Interviewer: The target is a cupin domain-containing protein, with this sequence: MPSARKETAPVTIDTPAYAARLVELGGFTVAYETIRIQHDAAPFFKGLPDDRCPCPHWGLVVAGQLTLHYSDHDETIEAGETYYAPAGHLPSSLAGTELITFSPTDQINEVNAVLAAN

The starting design is a 92-residue minibinder: MIIEIDVEDYILEIELDEDYEDLYVFAWPNETGDSIYVALMDKKTGNYLAVMSVDVDTEKATLYEINGKKVEKDEDFDAEDELGMRYKIRKK

The predicted pose of the binder on its target:
Amino acid sequence: MPSARKETAPVTIDTPAYAARLVELGGFTVAYETIRIQHDAAPFFKGLPDDRCPCPHWGLVVAGQLTLHYSDHDETIEAGETYYAPAGHLPSSLAGTELITFSPTDQINEVNAVLAAN
Amino acid sequence: MIIEIDVEDYILEIELDEDYEDLYVFAWPNETGDSIYVALMDKKTGNYLAVMSVDVDTEKATLYEINGKKVEKDEDFDAEDELGMRYKIRKK
């Protein structure tokens, strides 16, 4: 499959706070993410290295704003910007943020298993 | 108090027993379009009094969060008994 679109991608997560539709393209997992309610994400990352995400992400902020929290600094990405998030980040977003995120499938599967257990 | 919210193909009508001066009520559809998420937020603090979903066909409520605390998904939640909240869903 050479392409995907949000509207037809399988719904993988659908909660009041967060929704994601995931499609695998070429060894990468593409996530169409919607943040509905801004909640503290830190508790979900407990148990990962340094309690932060070890999986790299490449992405686009389609709408809203993404902030990546690292141990020593923060980076804020605005709508329309592409970004690279190396290991060691914690995400936060404004309510109404829409993202398209690319992550290596094996690595993101391991992270998602920990997030789901929390 | 009485609130109407336009949620894509539906109008959600909400009646609360009490009149709140500092309340936001938000509603949006879930990803499959068979439920409406509803959040009641205190304007002054930004804290959520309740976060729930309502099935568009049965009007059954499921509670996700109350008074800032997440709960195990409660499919037997009664919004009238727990929140003094009644609601009705009309298809446009």
């Amino acid at each position: 499959m050479p392409s995907a679109r949000k509207e037809t991608a399988p719904v993988t997560i659908d909660t009041p706070a967060y929704a994601a539709r995931l499609v695998e393209l070429g060894g990468f997992t593409v996530a169409y993410e919607t943040i509905r309610i801004q909640h503290d994400a830190a508790p979900f990352f407990k148990g990962l290295p340094d309690d932060r995400c070890p999986c790299p992400h490449w992405g686009l902020v389609v709408a809203g704003q993404l902030t990546l929290h690292y141990s020593d600094h923060d980076e804020t990405i605005e709508a329309g910007e592409t970004y690279y998030a190396p290991a060691g980040h914690l995400p936060s977003s404004l309510a109404g943020t829409e993202l398209i995120t690319f992550s290596p499938t094996d690595q993101i599967n391991e992270v998602n298993a920990v997030l789901a257990a929390n | 108090m009485i609130i109407e919210i336009d949620v894509e193909d539906y109008i959600l009508e909400i009646e609360l027993d009490e009149d709140y001066e500092d309340l936001y009520v938000f509603a949006w559809p879930n990803e499959t379009g068979d439920s409406i998420y509803v959040a009641l937020m205190d304007k002054k603090t930004g804290n959520y009094l309740a976060v729930m979903s309502v099935d568009v066909d049965t009007e059954k409520a499921t509670l996700y969060e109350i008074n800032g605390k997440k709960v195990e998904k409660d499919e037997d939640f009664d919004a009238e008994d727990e929140l003094g909240m009644r609601y009705k869903i009309r298809k446009k």

Where do they meet?

Designer: Around target residues V11 to R21, plus R36 and I37. The binder's W28, Y37, V51 and Y64 surround target P16, while its E31 forms salt bridges with target R21 and R36. Every structure here is predicted, and every verdict on binding is computed from those structures, not measured.

Interviewer: Take P29→S/Y64→S/K70→Q. Binder P29 grazes target R36, Y64 rests on P16, and K70 brushes H39 and F44.

Designer: This candidate is computed to be strongly unfavorable, with no reliable binding pose. Losing the ring against P16 may matter, though the replacements aren't tested separately.

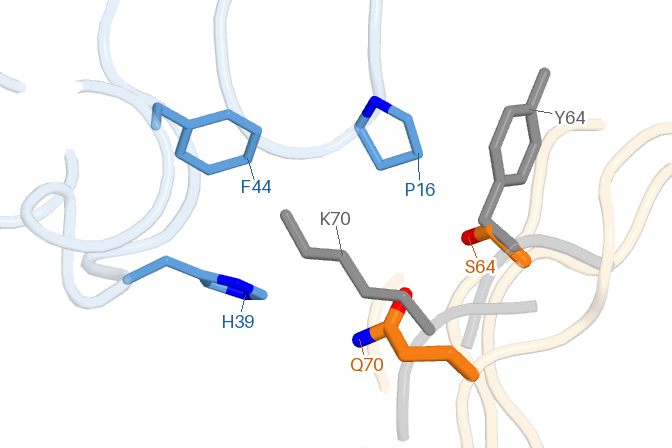
Binder K70→Q and Y64→S, with old side chains gray, new ones orange, and target P16, H39 and F44 blue. Here and below, any dashes link polar atoms that lie close in one sampled model; only those that persist from model to model count as bonds in the text.

Interviewer: And Y37→E/Y48→F? Strand residue Y37 hydrogen-bonds to target D14 and contacts T15, P16 and R36; loop residue Y48 leans on target I37.

Designer: The pair is computed to be very unfavorable, and its placement is uncertain. Glutamate probably suits the space beside acidic D14 poorly.

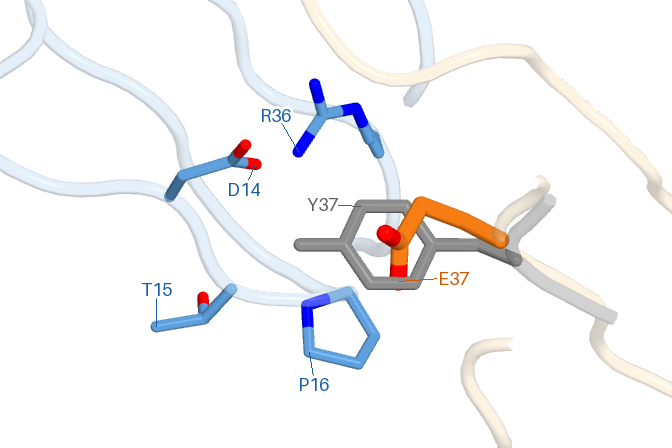
Y37→E beside target D14, T15, P16 and R36.

Interviewer: What about N30→S/R86→K? Loop residue N30 skims target D14 and R36, and strand residue R86 has no lasting contact.

Designer: That is computed to be strongly favorable and becomes the working design. S30 only grazes D14, and K86 stays clear. Binder T32 gains contact with V11 and a backbone hydrogen bond to D14, while E31 settles against R21 and loses its R36 salt bridge. Serine may let this loop seat better, but the credit belongs to the pair.

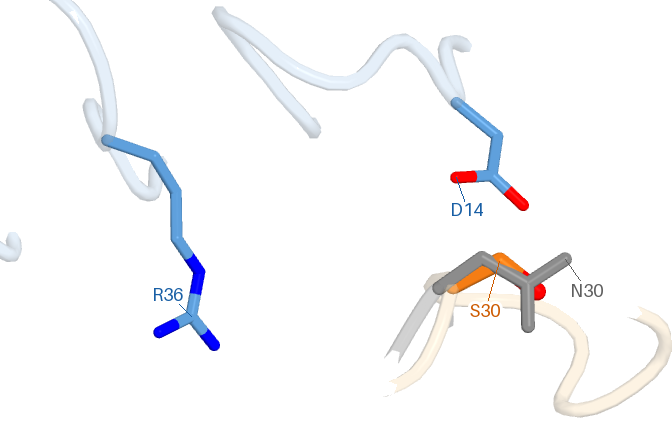
N30→S beside target D14 and R36.

Interviewer: In another loop, E65→Q/I66→V. E65 hydrogen-bonds to target H39; I66 makes no regular contact.

Designer: Against the working design, it is computed to be markedly unfavorable. Neither new residue holds on to the target, and E31 regains its R36 bridge. The lost H39 bond may contribute, but the contacts don't fully explain the drop.

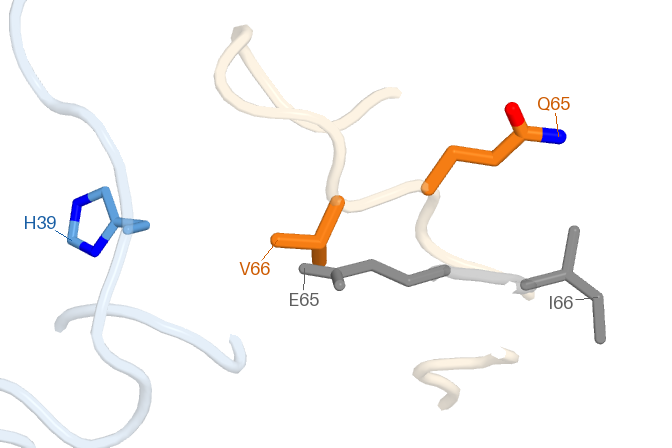
E65→Q and I66→V near target H39.

Interviewer: Consider S30→A/E31→Q/Y48→R. S30 brushes target D14, and Y48 meets I37. E31 lies against V11, D14, A19 and R21, with backbone hydrogen bonds to D14 and R21 and the R21 salt bridge.

Designer: Together they are computed to be highly unfavorable, and no convincing complex emerges. Glutamine cannot keep the salt bridge, and arginine is a doubtful partner for hydrophobic I37; either could contribute.

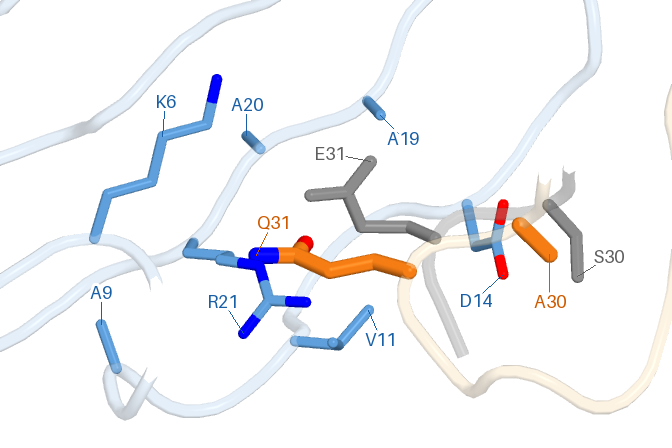
E31→Q and S30→A near target V11, D14, A19 and R21.

Interviewer: How about W28→Y/K69→F? Strand residue W28 covers target P16, R36 and I37, while loop residue K69 has no stable contact.

Designer: The change is computed to be strongly unfavorable. Y28 keeps only R36, F69 finds no steady partner, and T32 loses its V11 contact and backbone bond to D14. The smaller ring probably cannot span tryptophan's patch.

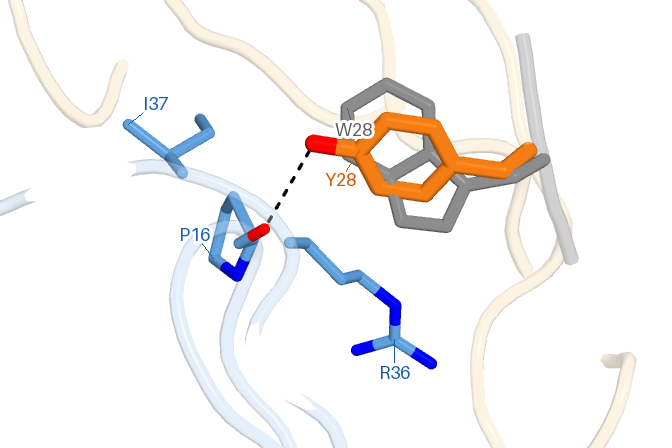
W28→Y beside target P16, R36 and I37.

Interviewer: Then T32→Q/Y64→G. T32 touches target V11 and hydrogen-bonds to D14 through backbone and side chain; Y64 sits on P16.

Designer: It is computed to be sharply unfavorable, without a dependable pose. Glutamine may be too long for threonine's bonding geometry, and glycine leaves nothing to cover P16.

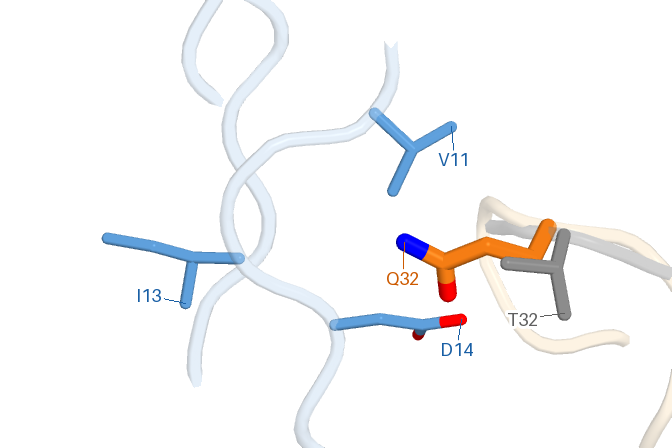
T32→Q near target V11, I13 and D14.

Interviewer: What of I66→A/K69→F/V71→A? None of these loop residues consistently touches the target.

Designer: This set is computed to be favorable, and it joins the working design. F69 now nestles against target A17, Y18, H39 and F44, a largely aromatic patch suited to a phenyl ring. Binder G68 gains a backbone-to-backbone hydrogen bond with A17, although E65 lets go of H39. The alanines make no steady contact. Since F69 found no partner alongside Y28, it seems to depend on context, perhaps on smaller neighbors letting the loop rearrange.

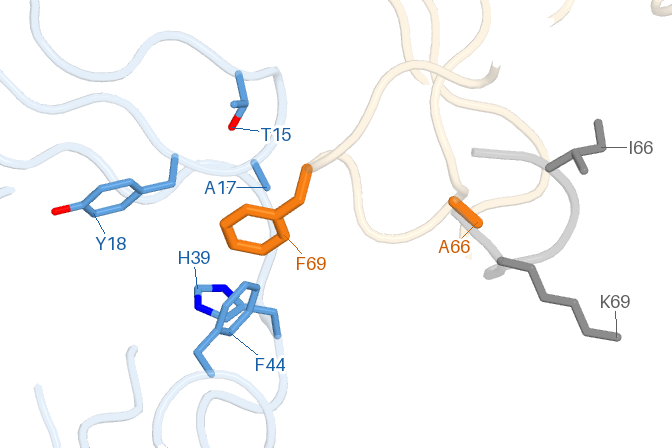
K69→F and I66→A near target A17, Y18, H39 and F44.

Interviewer: From there, S30→N/E31→M/F69→M. S30 skims target D14, E31 bridges to R21, and F69 occupies that aromatic patch.

Designer: The trio is computed to be very unfavorable, with no trustworthy placement. Methionines supply neither the charge nor the flat ring, and N30 undoes part of an earlier gain, so several causes are plausible.

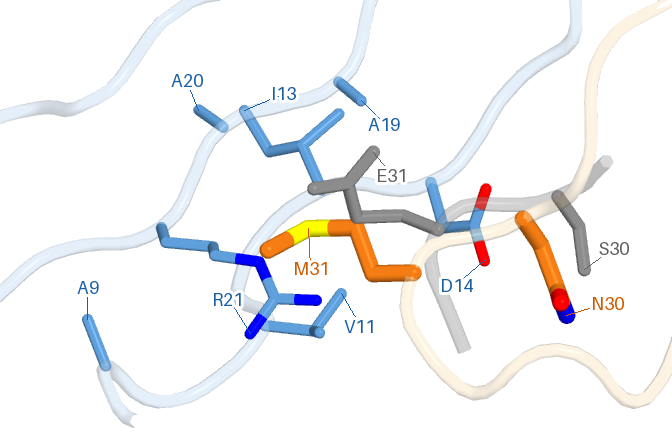
E31→M and S30→N near target V11, D14, A19 and R21.

Interviewer: And E31→L/Y48→H? E31 pairs with target R21 and lies over V11 and A19; Y48 contacts I37.

Designer: This is computed to be strongly unfavorable, and the binding mode is unresolved. Leucine could offer nonpolar contact but cannot pair with R21, while histidine gives I37 a smaller, more polar neighbor.

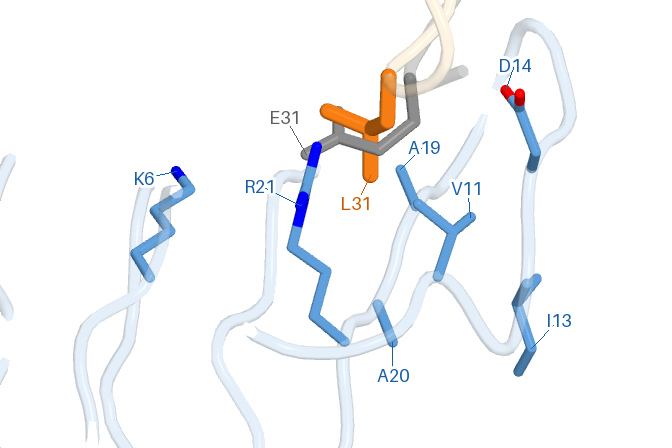
E31→L near target V11, D14, A19 and R21.

Interviewer: Take W28→Y/F69→I/D74→L. W28 now rests on target P16 and R36, F69 spans A17, Y18, H39 and F44, and loop residue D74 has no regular partner.

Designer: The combination is computed to be highly unfavorable. The binder shifts: Y28 bonds to R36's backbone but leaves P16, I69 keeps only Y18 and H39, and L74 stays clear. E31 loses its backbone bond to R21. Both smaller side chains probably cover too little surface.

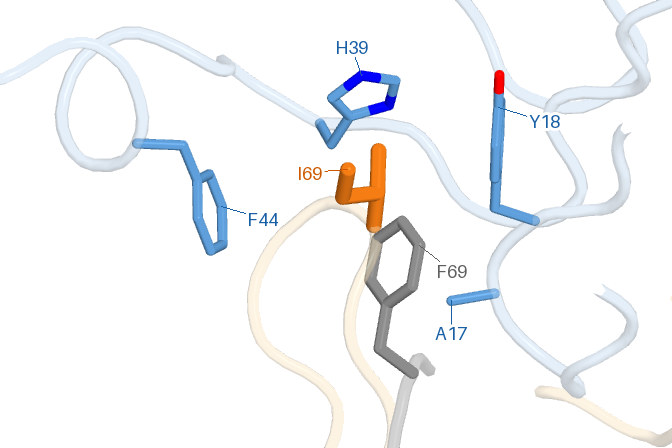
F69→I beside target A17, Y18, H39 and F44.

Interviewer: What about W28→E/N67→E? W28 contacts target P16 and R36; loop residue N67 grazes A17 and I37.

Designer: These are computed to be markedly unfavorable. E28 makes a salt bridge with R36, and E67 also brushes D40 and F44, but the pose moves and T32 loses V11 and a D14 hydrogen bond. A charge pair apparently doesn't make up for the broad ring.

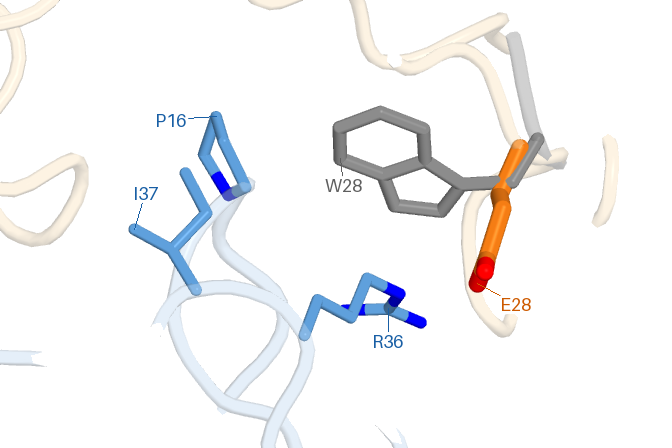
W28→E beside target P16, R36 and I37.

Interviewer: Now Y37→F/Y64→F/F69→Y. Y37 hydrogen-bonds to target D14 and touches T15 and P16, Y64 meets P16, and F69 lies in the aromatic patch.

Designer: The exchange is computed to be unfavorable, though less severely. Every ring keeps its packing, and Y69 adds a hydrogen bond to H39. However, F37 has no hydroxyl to bond with D14's side chain or backbone, which is the likeliest cost.

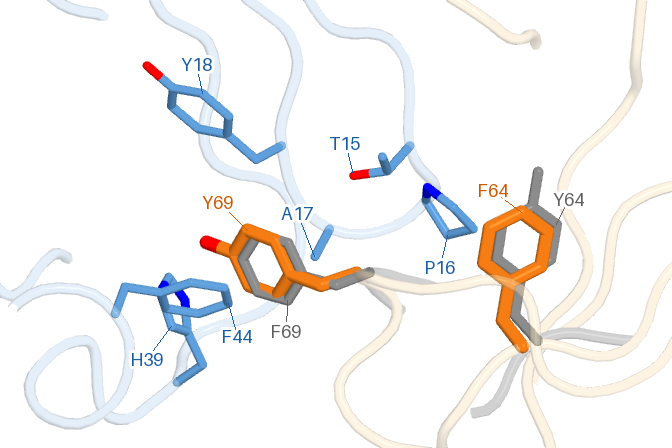
F69→Y and Y64→F near target P16, Y18, H39 and F44.

Interviewer: How does E31→D/Y48→L fare? E31 holds its salt bridge to target R21, and Y48 lies against I37.

Designer: It is computed to be strongly unfavorable, yielding no credible pose. Aspartate keeps the charge but may be too short to reach R21. Losing the Y48 ring could matter too.

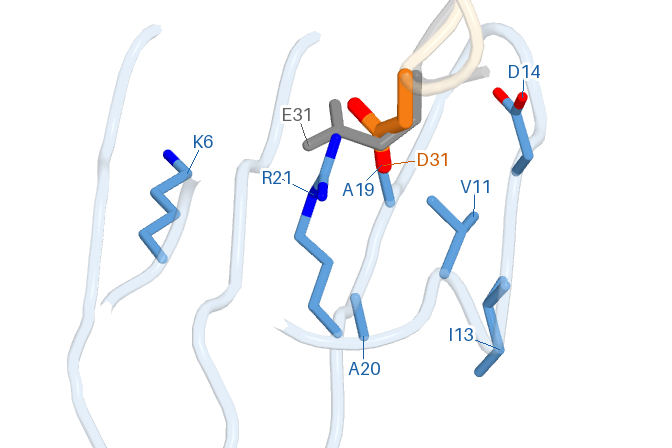
E31→D near target V11, D14, A19 and R21.

Interviewer: Consider W28→D/Y37→L/F69→Q. W28 covers target P16 and R36, Y37 bonds to D14, and F69 contacts A17, Y18, H39 and F44.

Designer: Removing those rings is computed to be very unfavorable. The binder repositions, and D28 and Q69 have no lasting contacts. L37 touches T15, P16 and R36 but cannot bond to D14. Binder F26 moves onto R36 and I37, apparently without compensating.

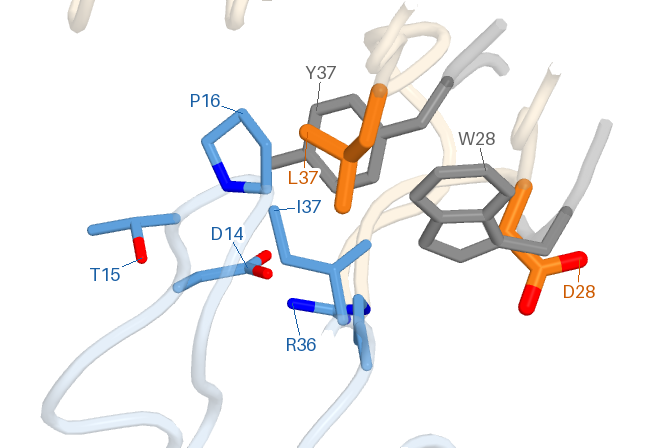
Y37→L and W28→D near target D14, T15, P16, R36 and I37.

Interviewer: And Y37→S/Y64→F? Both tyrosines touch target P16, and Y37 also meets T15 and bonds to D14.

Designer: That candidate is computed to be sharply unfavorable, with no reliable pose. F64 kept its contact earlier, so suspicion falls on serine, whose hydroxyl probably cannot reach D14 and which lacks a ring for P16.

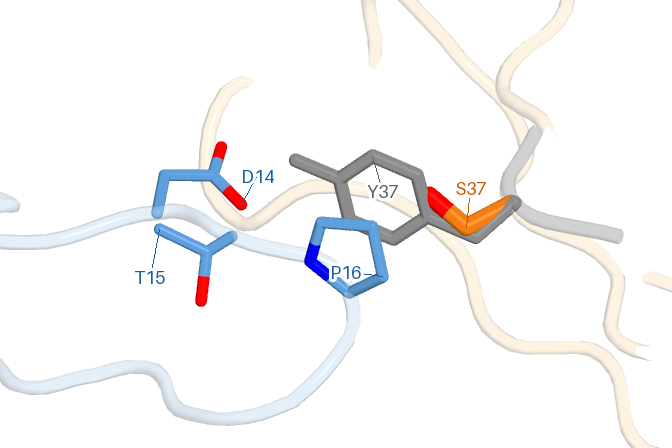
Y37→S beside target D14, T15 and P16.

Interviewer: Which design comes out best?

Designer: The one carrying N30→S/I66→A/K69→F/V71→A/R86→K. It is computed to be far more favorable than the start, with a confidently predicted interface: MIIEIDVEDYILEIELDEDYEDLYVFAWPSETGDSIYVALMDKKTGNYLAVMSVDVDTEKATLYEANGFKAEKDEDFDAEDELGMKYKIRKK

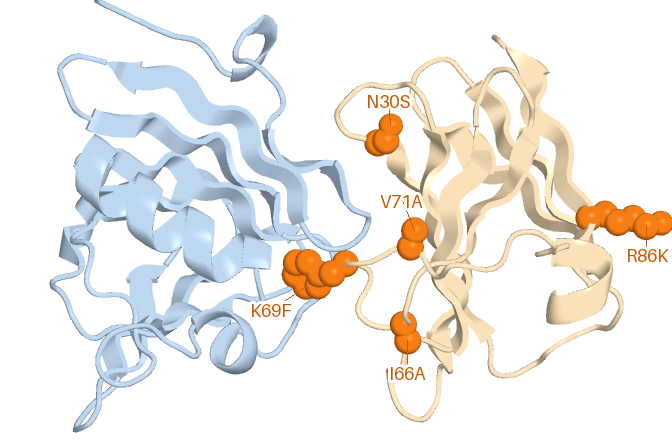
The final complex, with target pale blue, binder pale orange, and side chains differing from the start as orange spheres.

Interviewer: What does this target want from a binder?

Designer: The predictions favor nonpolar cover over target P16, R36 and I37, supplied by binder W28, Y48, V51 and Y64. At binder position 37 they favor tyrosine, combining a ring for P16 with a hydroxyl for D14. Beside S30, they favor a full-length glutamate at 31 for target R21 and a compact, polar threonine at 32 for V11 and D14. They also favor an aromatic ring at 69 against A17, Y18, H39 and F44, with alanines at 66 and 71 and G68's backbone bonded to A17.

They disfavor shrinking those rings, trading them for charges, dropping Y37's hydroxyl, and shortening or neutralizing E31. The target's R36 seems a poor substitute for R21 as an anchor, since several weaker-ranked candidates gain a salt bridge to it. Because replacements always come in groups, each single-position preference remains an inference.